# Reading an antibody interface on kinesin light chain, one mutation at a time

The target is kinesin light chain, from leotiomyceta; the sequence may be one domain of it.

Target sequence: METSKTTLGVDHPDTLTSIANLASTFWNQGRWEEAEQLQVLVTETSKTKLGVDHPSTLTSMDNLASTYIDQDQWQEAEQLQVLVMERSKTKLGVDHPDTLTSMANLAFT

Starting antibody, heavy and light variable domains, each numbered sequentially: VH: QVQLVQSGAEVKKPGSSVKVSCKASGGSFSNYSFSWVRQAPGQGLEWMGGIIPNVDDINYAQKFQGRVTITADESTSTAYMELSSLRSEDTAVYYCARDLGPGMPQGLAYWGRGTLVTVSS VL: DIQMTQSPSTLSASVGDRVTITCRASEGKSLYLAWYQQKPGKAPKLLIYKASYLQSGVPSRFSGSRSGTEFTLTISSLQPDDFATYYCQQNRKGTWTFGGGTKVEIK

Folding the sequences together gives this model.
Amino acid sequence: METSKTTLGVDHPDTLTSIANLASTFWNQGRWEEAEQLQVLVTETSKTKLGVDHPSTLTSMDNLASTYIDQDQWQEAEQLQVLVMERSKTKLGVDHPDTLTSMANLAFT
Amino acid sequence: QVQLVQSGAEVKKPGSSVKVSCKASGGSFSNYSFSWVRQAPGQGLEWMGGIIPNVDDINYAQKFQGRVTITADESTSTAYMELSSLRSEDTAVYYCARDLGPGMPQGLAYWGRGTLVTVSS
Amino acid sequence: DIQMTQSPSTLSASVGDRVTITCRASEGKSLYLAWYQQKPGKAPKLLIYKASYLQSGVPSRFSGSRSGTEFTLTISSLQPDDFATYYCQQNRKGTWTFGGGTKVEIK
């Protein structure tokens, strides 16, 4: 991770991928706060570099919402899931499978 | 396109070890999660463990802890699974599989054809 | 490791039937559940990931849904190609766990 971050810059896709994988490692270990910190960085950088409607950005929002749920931060999770749903409707249409998934996830919270 | 090519079938004696290889091509290797899944004849699927090579994140199913070793060689884009202290119950097809994308786990989208390991005396 | 209880273990159905397969997780928080189809002698094929996302190339008659700790795979109108064994799989804390499988047979 540090080599990727230093060599390519924090905004480079390979660096974001390395940070996402490290967040997954922390998430796997139950280290929710550390996973959240990295997932926020991935999400915010992806919004800037790829756009809010990009599938990778929406995926990172889903992942961050899951980590918020693990920490019982339901309101923060709901805020992200609403955004994912709204962006999915705008870009993909209401009947698209990804839109239906985000609606189902929101109903869960 | 992503392809996973596994080593050939093996016949082993009880008490020995087996090491199965899985060579990936058609995509990036180090950023993705690779899993080993086995299936005994007429039985269901069992996840044995997995690895994310670039962060060296290795996880094992509790059932196989202590008998299984999973490694990766980034220079050859090859994942390995070694199972020791073989018993007849370890007779199975052993699959390697790659997750759909990097980061948080999503689903095993790409599968090898499987390697039959037969354990008999 | 989490526990996955998949039901039913065997299901008899006719072409055109609506088929529902259920997996229940021992923990209720994870979003990461996948559904697979497997035919004899073949590797499993990913159908659904993250509970309800449809994998590319999978027919739209397949859908996944979630209610609490219960996850459902639905085939809206069973086709001849759909007679197979289905598995769920969930990830939690670095481990994956498969359900016991559901064999869908001709009635």

The structures here are computed models, and each outcome comes from predicted interface scores, not from measured affinities.

## 1. Light S52L

I'm tempted to drop light S52L from the panel. Would that mean missing a better binder? S52 sits in CDR-L2, where its backbone hydrogen-bonds to target T101 and the residue also packs against T101.

Result: No, the mutation is predicted to bind about as well as the template, which stays unchanged. L52 makes only light contact with target T101, A104 and N105, and its backbone hydrogen bond is gone. Elsewhere, light K93 now packs against target W32. The loss at one site and the gain at the other may roughly cancel.

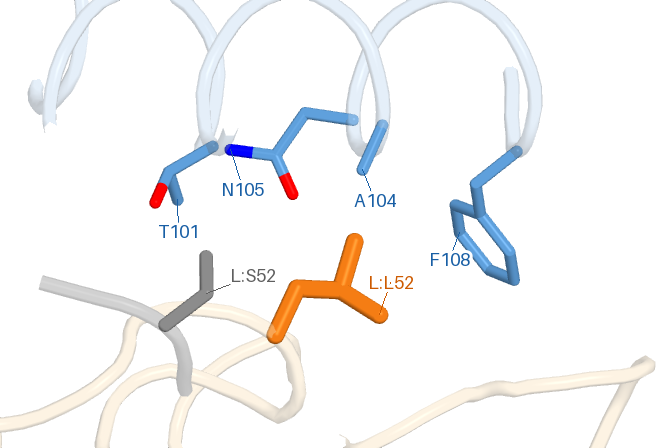
Close-up of light S52L with the old side chain in gray, the new one in orange and target residues T101, A104, N105 and F108 in blue. Only one of the repeated predictions is pictured each time, with dashes for its possible hydrogen bonds; a bond that most other predictions lack is treated as absent in the text.

## 2. Heavy V55G

Thinking about heavy V55G for the binder. Worth it? V55 is in CDR-H2, and its side chain packs against target N21.

Result: Probably not; binding is predicted to fall, and V55 stays. The model doesn't place G55 with confidence, so its contacts can't be read. Glycine has no side chain to replace valine's, and losing that packing is a likely part of the cost.

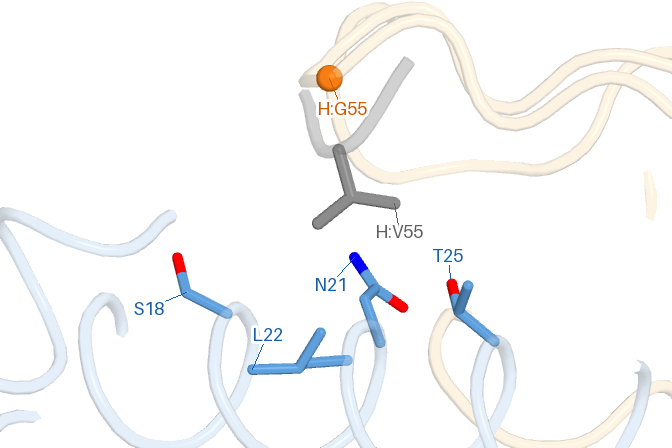
Close-up of heavy V55G, with target residues S18, N21, L22 and T25.

## 3. Light R92V

Light R92V: good idea or bad idea for binding? R92, in CDR-L3, packs against target W32 and forms a salt bridge with target D70. Valine can't keep that charge pair.

Result: Good idea; predicted affinity rises, and V92 joins the template. V92 itself only grazes target W27, but its neighbor, light K93, now packs against W32. Perhaps the small, uncharged side chain leaves room for K93 to take over that contact, which would make the lost salt bridge affordable.

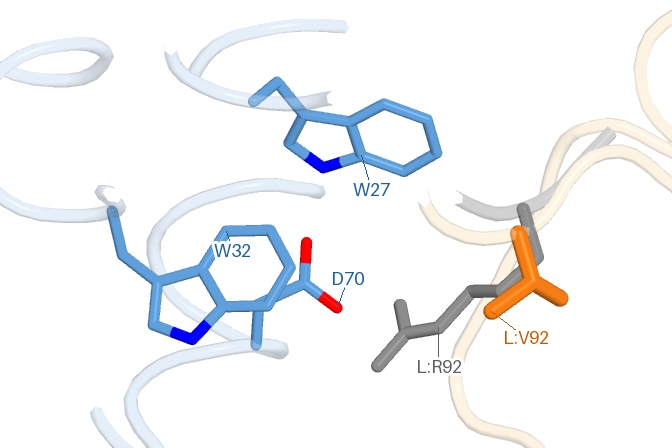
Close-up of light R92V, with target residues W27, W32 and D70.

## 4. Heavy N31L

Is the heavy N31L version a better binder than the template? N31 is in CDR-H1. It packs against target T17, and its backbone hydrogen-bonds to target N21.

Result: Yes, it's the better binder by prediction, and L31 is carried forward on the heavy chain alongside light V92. L31 keeps both contacts, which makes sense for the hydrogen bond, since it never depended on the side chain. Heavy D57 loses a hydrogen bond to target T25, yet the design still improves. Leucine's greater hydrophobicity may suit the packing on T17 better than asparagine's polar group does.

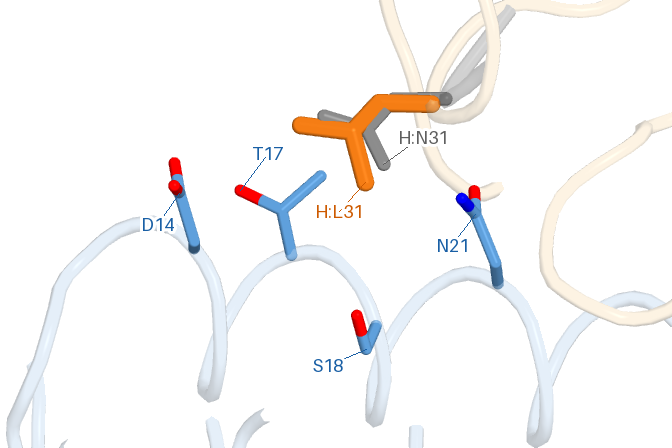
Close-up of heavy N31L, with target residues D14, T17, S18 and N21.

## 5. Light K93G

Is light K93G bad news for binding? K93 is in CDR-L3, and in the current template its long side chain packs against target N28 and W32.

Result: Yes, predicted binding suffers, so K93 stays. G93 lightly touches W27 and N28 and no longer reaches W32. Two contacts in CDR-L1 also disappear: light K29 on target I69, and light L31 on target S66. The simplest reading is that glycine has no side chain to cover W32.

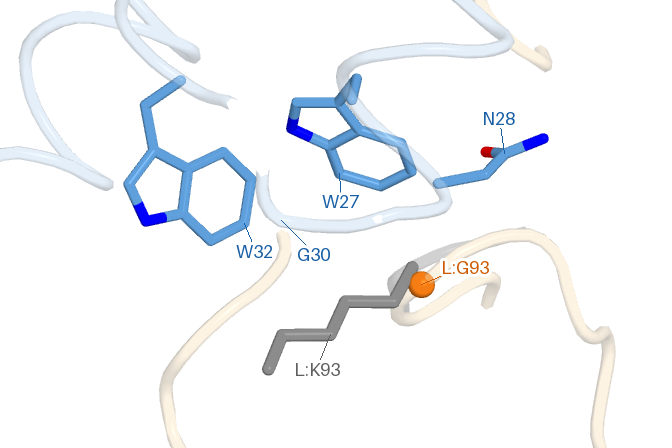
Close-up of light K93G, with target residues W27, N28, G30 and W32.

## 6. Light N91Y

Suppose light N91Y is cut from the panel. Is a better binder being missed? N91, in CDR-L3, makes only slight contact with target W27 in the template, and tyrosine offers a much larger aromatic surface.

Result: No, it can go; binding is predicted to decline, and N91 stays. On paper the new residue looks productive. Y91 packs against W27 and N28 and hydrogen-bonds to N28, while heavy D57 gains a hydrogen bond to T25. Against that, light K93 loses its packing on N28. The bulkier side chain may be displacing K93 from a contact that matters more.

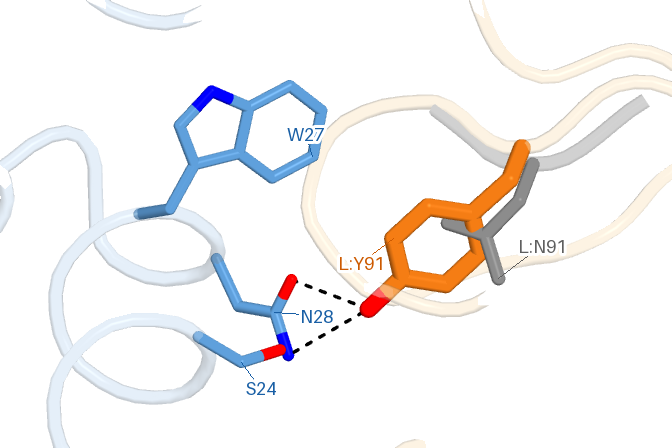
Close-up of light N91Y, with target residues S24, W27 and N28.

## 7. Light V92R

Is light V92R worth trying? It puts the starting arginine back, now with heavy L31 in place. V92 barely meets target W27, so arginine has contacts to gain.

Result: Probably not; a drop in binding is predicted, and V92 stays. R92 does recover its packing on W32 and its salt bridge with D70, and heavy D57 again hydrogen-bonds to T25. Light K93, however, stops packing on N28. This agrees with the earlier swap in the other direction: valine is favored at 92 even though arginine makes more visible contacts. One possible reason is that the salt bridge doesn't repay the cost of stripping water from two charged groups.

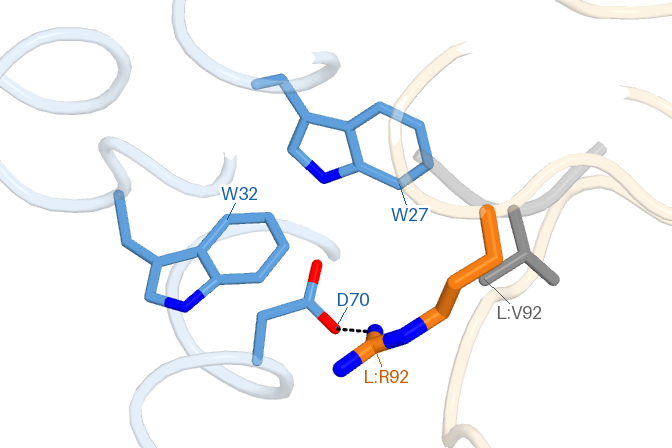
Close-up of light V92R, with target residues W27, W32 and D70.

## 8. Heavy M104I

Good idea or bad idea: heavy M104I? M104 is in CDR-H3, and its long, flexible side chain packs against target S24, W27 and N63.

Result: Bad idea; predicted binding drops, and M104 stays. I104 still packs on S24 and W27 but loses N63. Heavy D57 gains a hydrogen bond to T25 and light N91 packs on W27, but neither rescues the design. Isoleucine is also hydrophobic, so the likely problem is its shorter reach.

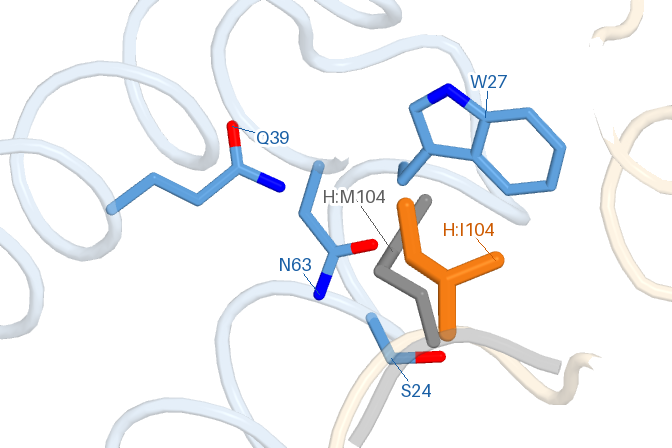
Close-up of heavy M104I, with target residues S24, W27, Q39 and N63.

## 9. Light G94R

Does light G94R make a better binder than the template? G94 is in CDR-L3, and its backbone hydrogen-bonds to target N28.

Result: No, it's a much poorer binder by prediction, and G94 stays. The model can't settle on a position for R94, so there are no new contacts to interpret with any trust. A large, charged side chain where there was none before may simply not fit against the target here.

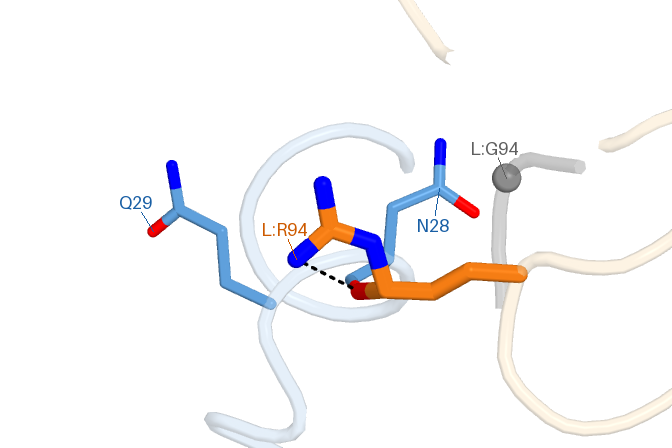
Close-up of light G94R, with target residues N28 and Q29.

## 10. Light N91L

Is light N91L bad news for binding? This returns to the CDR-L3 residue that only brushes target W27, this time with a hydrophobic side chain of moderate size.

Result: Yes, very bad news; predicted binding falls sharply, and N91 stays. L91 does pack on W27, and heavy D57 gains its hydrogen bond to T25. But light L31 loses S66, the backbone of light S52 loses its hydrogen bond to T101, and light K93 loses N28. As with tyrosine at this position, more contact with W27 comes with the loss of K93's packing on N28, so a larger side chain at 91 may disturb its surroundings.

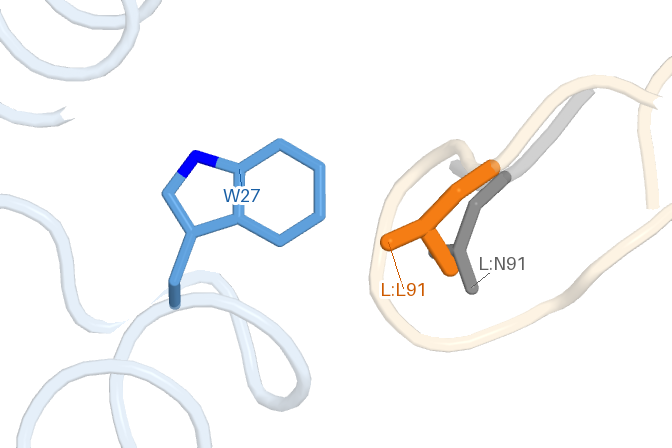
Close-up of light N91L, with target residue W27.

## 11. Heavy I52V

If heavy I52V is left out, does the panel lose a better binder? I52 is in CDR-H2 and packs against target N21. Valine is similar in character but slightly smaller.

Result: No, predicted binding is about the same, and the template keeps I52. V52 still packs on N21, and heavy D57 gains a hydrogen bond to T25. Both side chains are compact and hydrophobic, which probably explains why the swap matters so little.

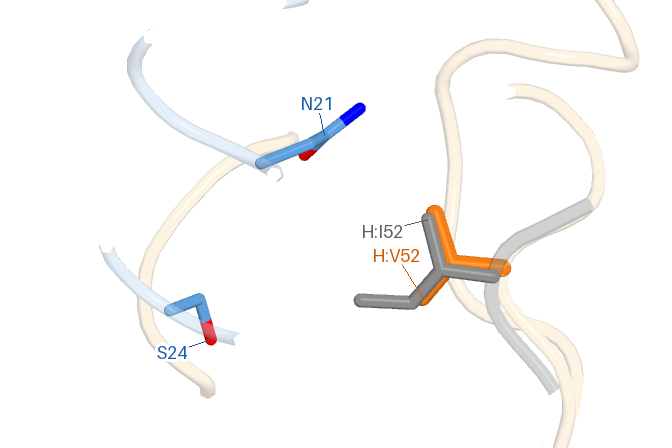
Close-up of heavy I52V, with target residues N21 and S24.

## 12. Heavy P105L

Is there a case for heavy P105L? P105 is in CDR-H3, next to M104, and packs against target W27.

Result: Probably not; binding is predicted to fall, and P105 stays. L105 has no steady contact with the target, although heavy D57 gains a hydrogen bond to T25. Leucine is hydrophobic too, so hydrophobicity alone isn't enough here. Proline's rigidity may help hold the loop against W27.

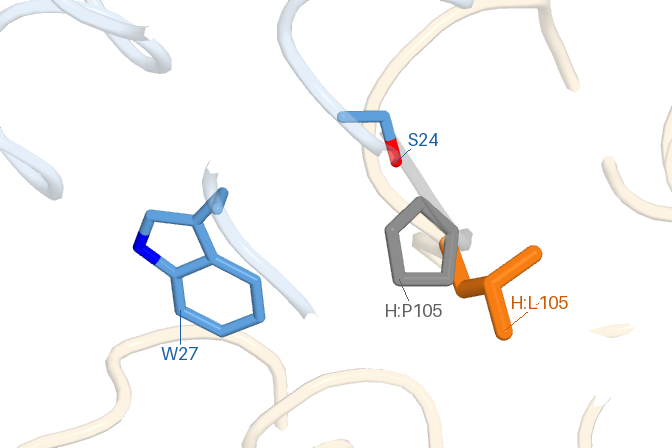
Close-up of heavy P105L, with target residues S24 and W27.

## 13. Light Y53T

Light Y53T: a good move for binding, or a bad one? Y53 is in CDR-L2, where it hydrogen-bonds to target D62 and packs against target T101. Threonine is much smaller and has no aromatic ring.

Result: Neither, really. Predicted binding holds steady, and the template keeps Y53. T53 gives up D62 but packs on T101 and hydrogen-bonds to it through both backbone and side chain. Light L31 also picks up packing on I69 and F108. These gains plausibly offset the loss of the tyrosine.

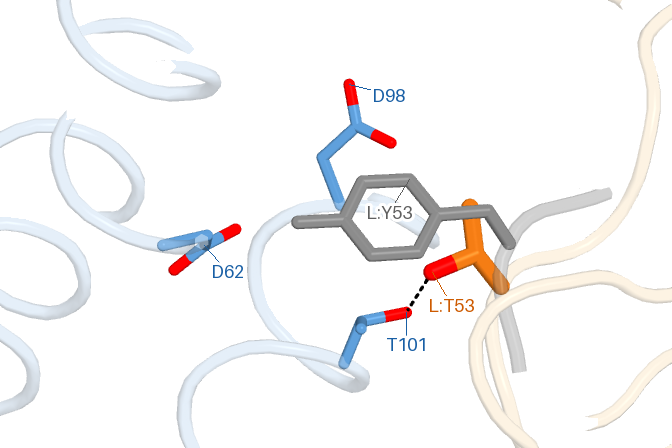
Close-up of light Y53T, with target residues D62, D98 and T101.

## 14. Light K29Q

How does the light K29Q version compare with the template as a binder? K29 is in CDR-L1. It packs against target I69 and forms a salt bridge with target D72.

Result: It's a poorer binder by prediction, and K29 stays. Q29 only skims D70. Packing by light L31 on S66 and by light K93 on N28 is lost as well. Glutamine is polar but uncharged, so it can't replace the salt bridge, and that is the likeliest source of the drop.

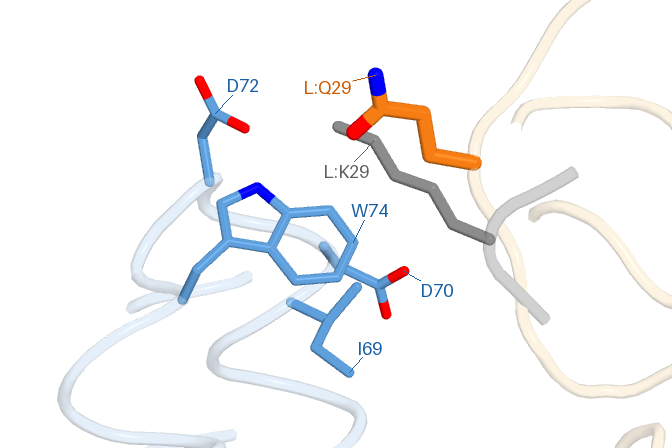
Close-up of light K29Q, with target residues I69, D70, D72 and W74.

## 15. Light L31I

Should light L31I worry anyone? L31 is in CDR-L1 and packs against target S66. Isoleucine has the same atoms in a different branching pattern.

Result: No, it's good news: predicted binding rises, and I31 enters the template. I31 packs on S66 just as leucine did, and no other contact changes. The listed contacts therefore don't explain the gain.

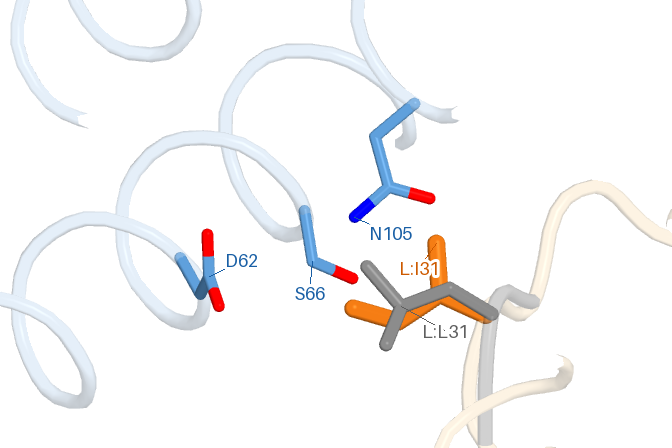
Close-up of light L31I, with target residues D62, S66 and N105.

## The final design

The last template is the best design overall, and its predicted improvement over the starting antibody is large. It carries three mutations: light R92V, heavy N31L and light L31I. Confidence in the modelled interface is moderate.

Final antibody, heavy and light variable domains: VH: QVQLVQSGAEVKKPGSSVKVSCKASGGSFSLYSFSWVRQAPGQGLEWMGGIIPNVDDINYAQKFQGRVTITADESTSTAYMELSSLRSEDTAVYYCARDLGPGMPQGLAYWGRGTLVTVSS VL: DIQMTQSPSTLSASVGDRVTITCRASEGKSIYLAWYQQKPGKAPKLLIYKASYLQSGVPSRFSGSRSGTEFTLTISSLQPDDFATYYCQQNVKGTWTFGGGTKVEIK

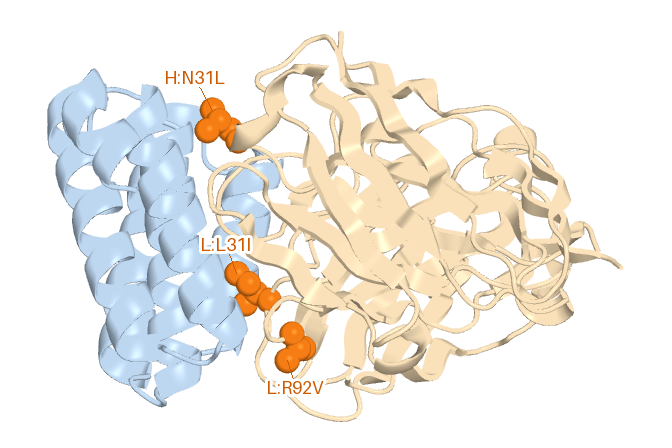
The whole final complex, with the target in pale blue, the binder in pale orange and the side chains that differ from the start shown as orange spheres.

## What this target wants from a binder

Around target T17 and N21, the predictions favor hydrophobic side chains on the heavy chain: leucine at 31, valine at 55, and either isoleucine or valine at 52. Glycine at 55 is best avoided.

At target W27, they favor keeping CDR-H3 as it is, with methionine at 104 reaching S24 and N63 too, and proline at 105. Isoleucine at 104 and leucine at 105 both lose ground despite being hydrophobic.

The light chain needs positive charge in selected places. Lysine at 29 pairs with target D72, and lysine at 93 covers N28 and W32. At 92, valine is preferred over arginine in both directions tested, salt bridge or not. Position 91 favors the modest asparagine over tyrosine or leucine, and 94 favors glycine over arginine.

CDR-L2 is more forgiving: leucine at 52 and threonine at 53 each come out about even. At light 31, isoleucine is favored over leucine, for reasons the contacts don't show.

The broader lesson is not to count contacts in isolation. The hydrogen bond from heavy D57 to target T25 appears in several weaker designs and is lost in an improved one, so gaining it is no sign of better predicted binding. A new contact is worth having only if its neighbors keep theirs.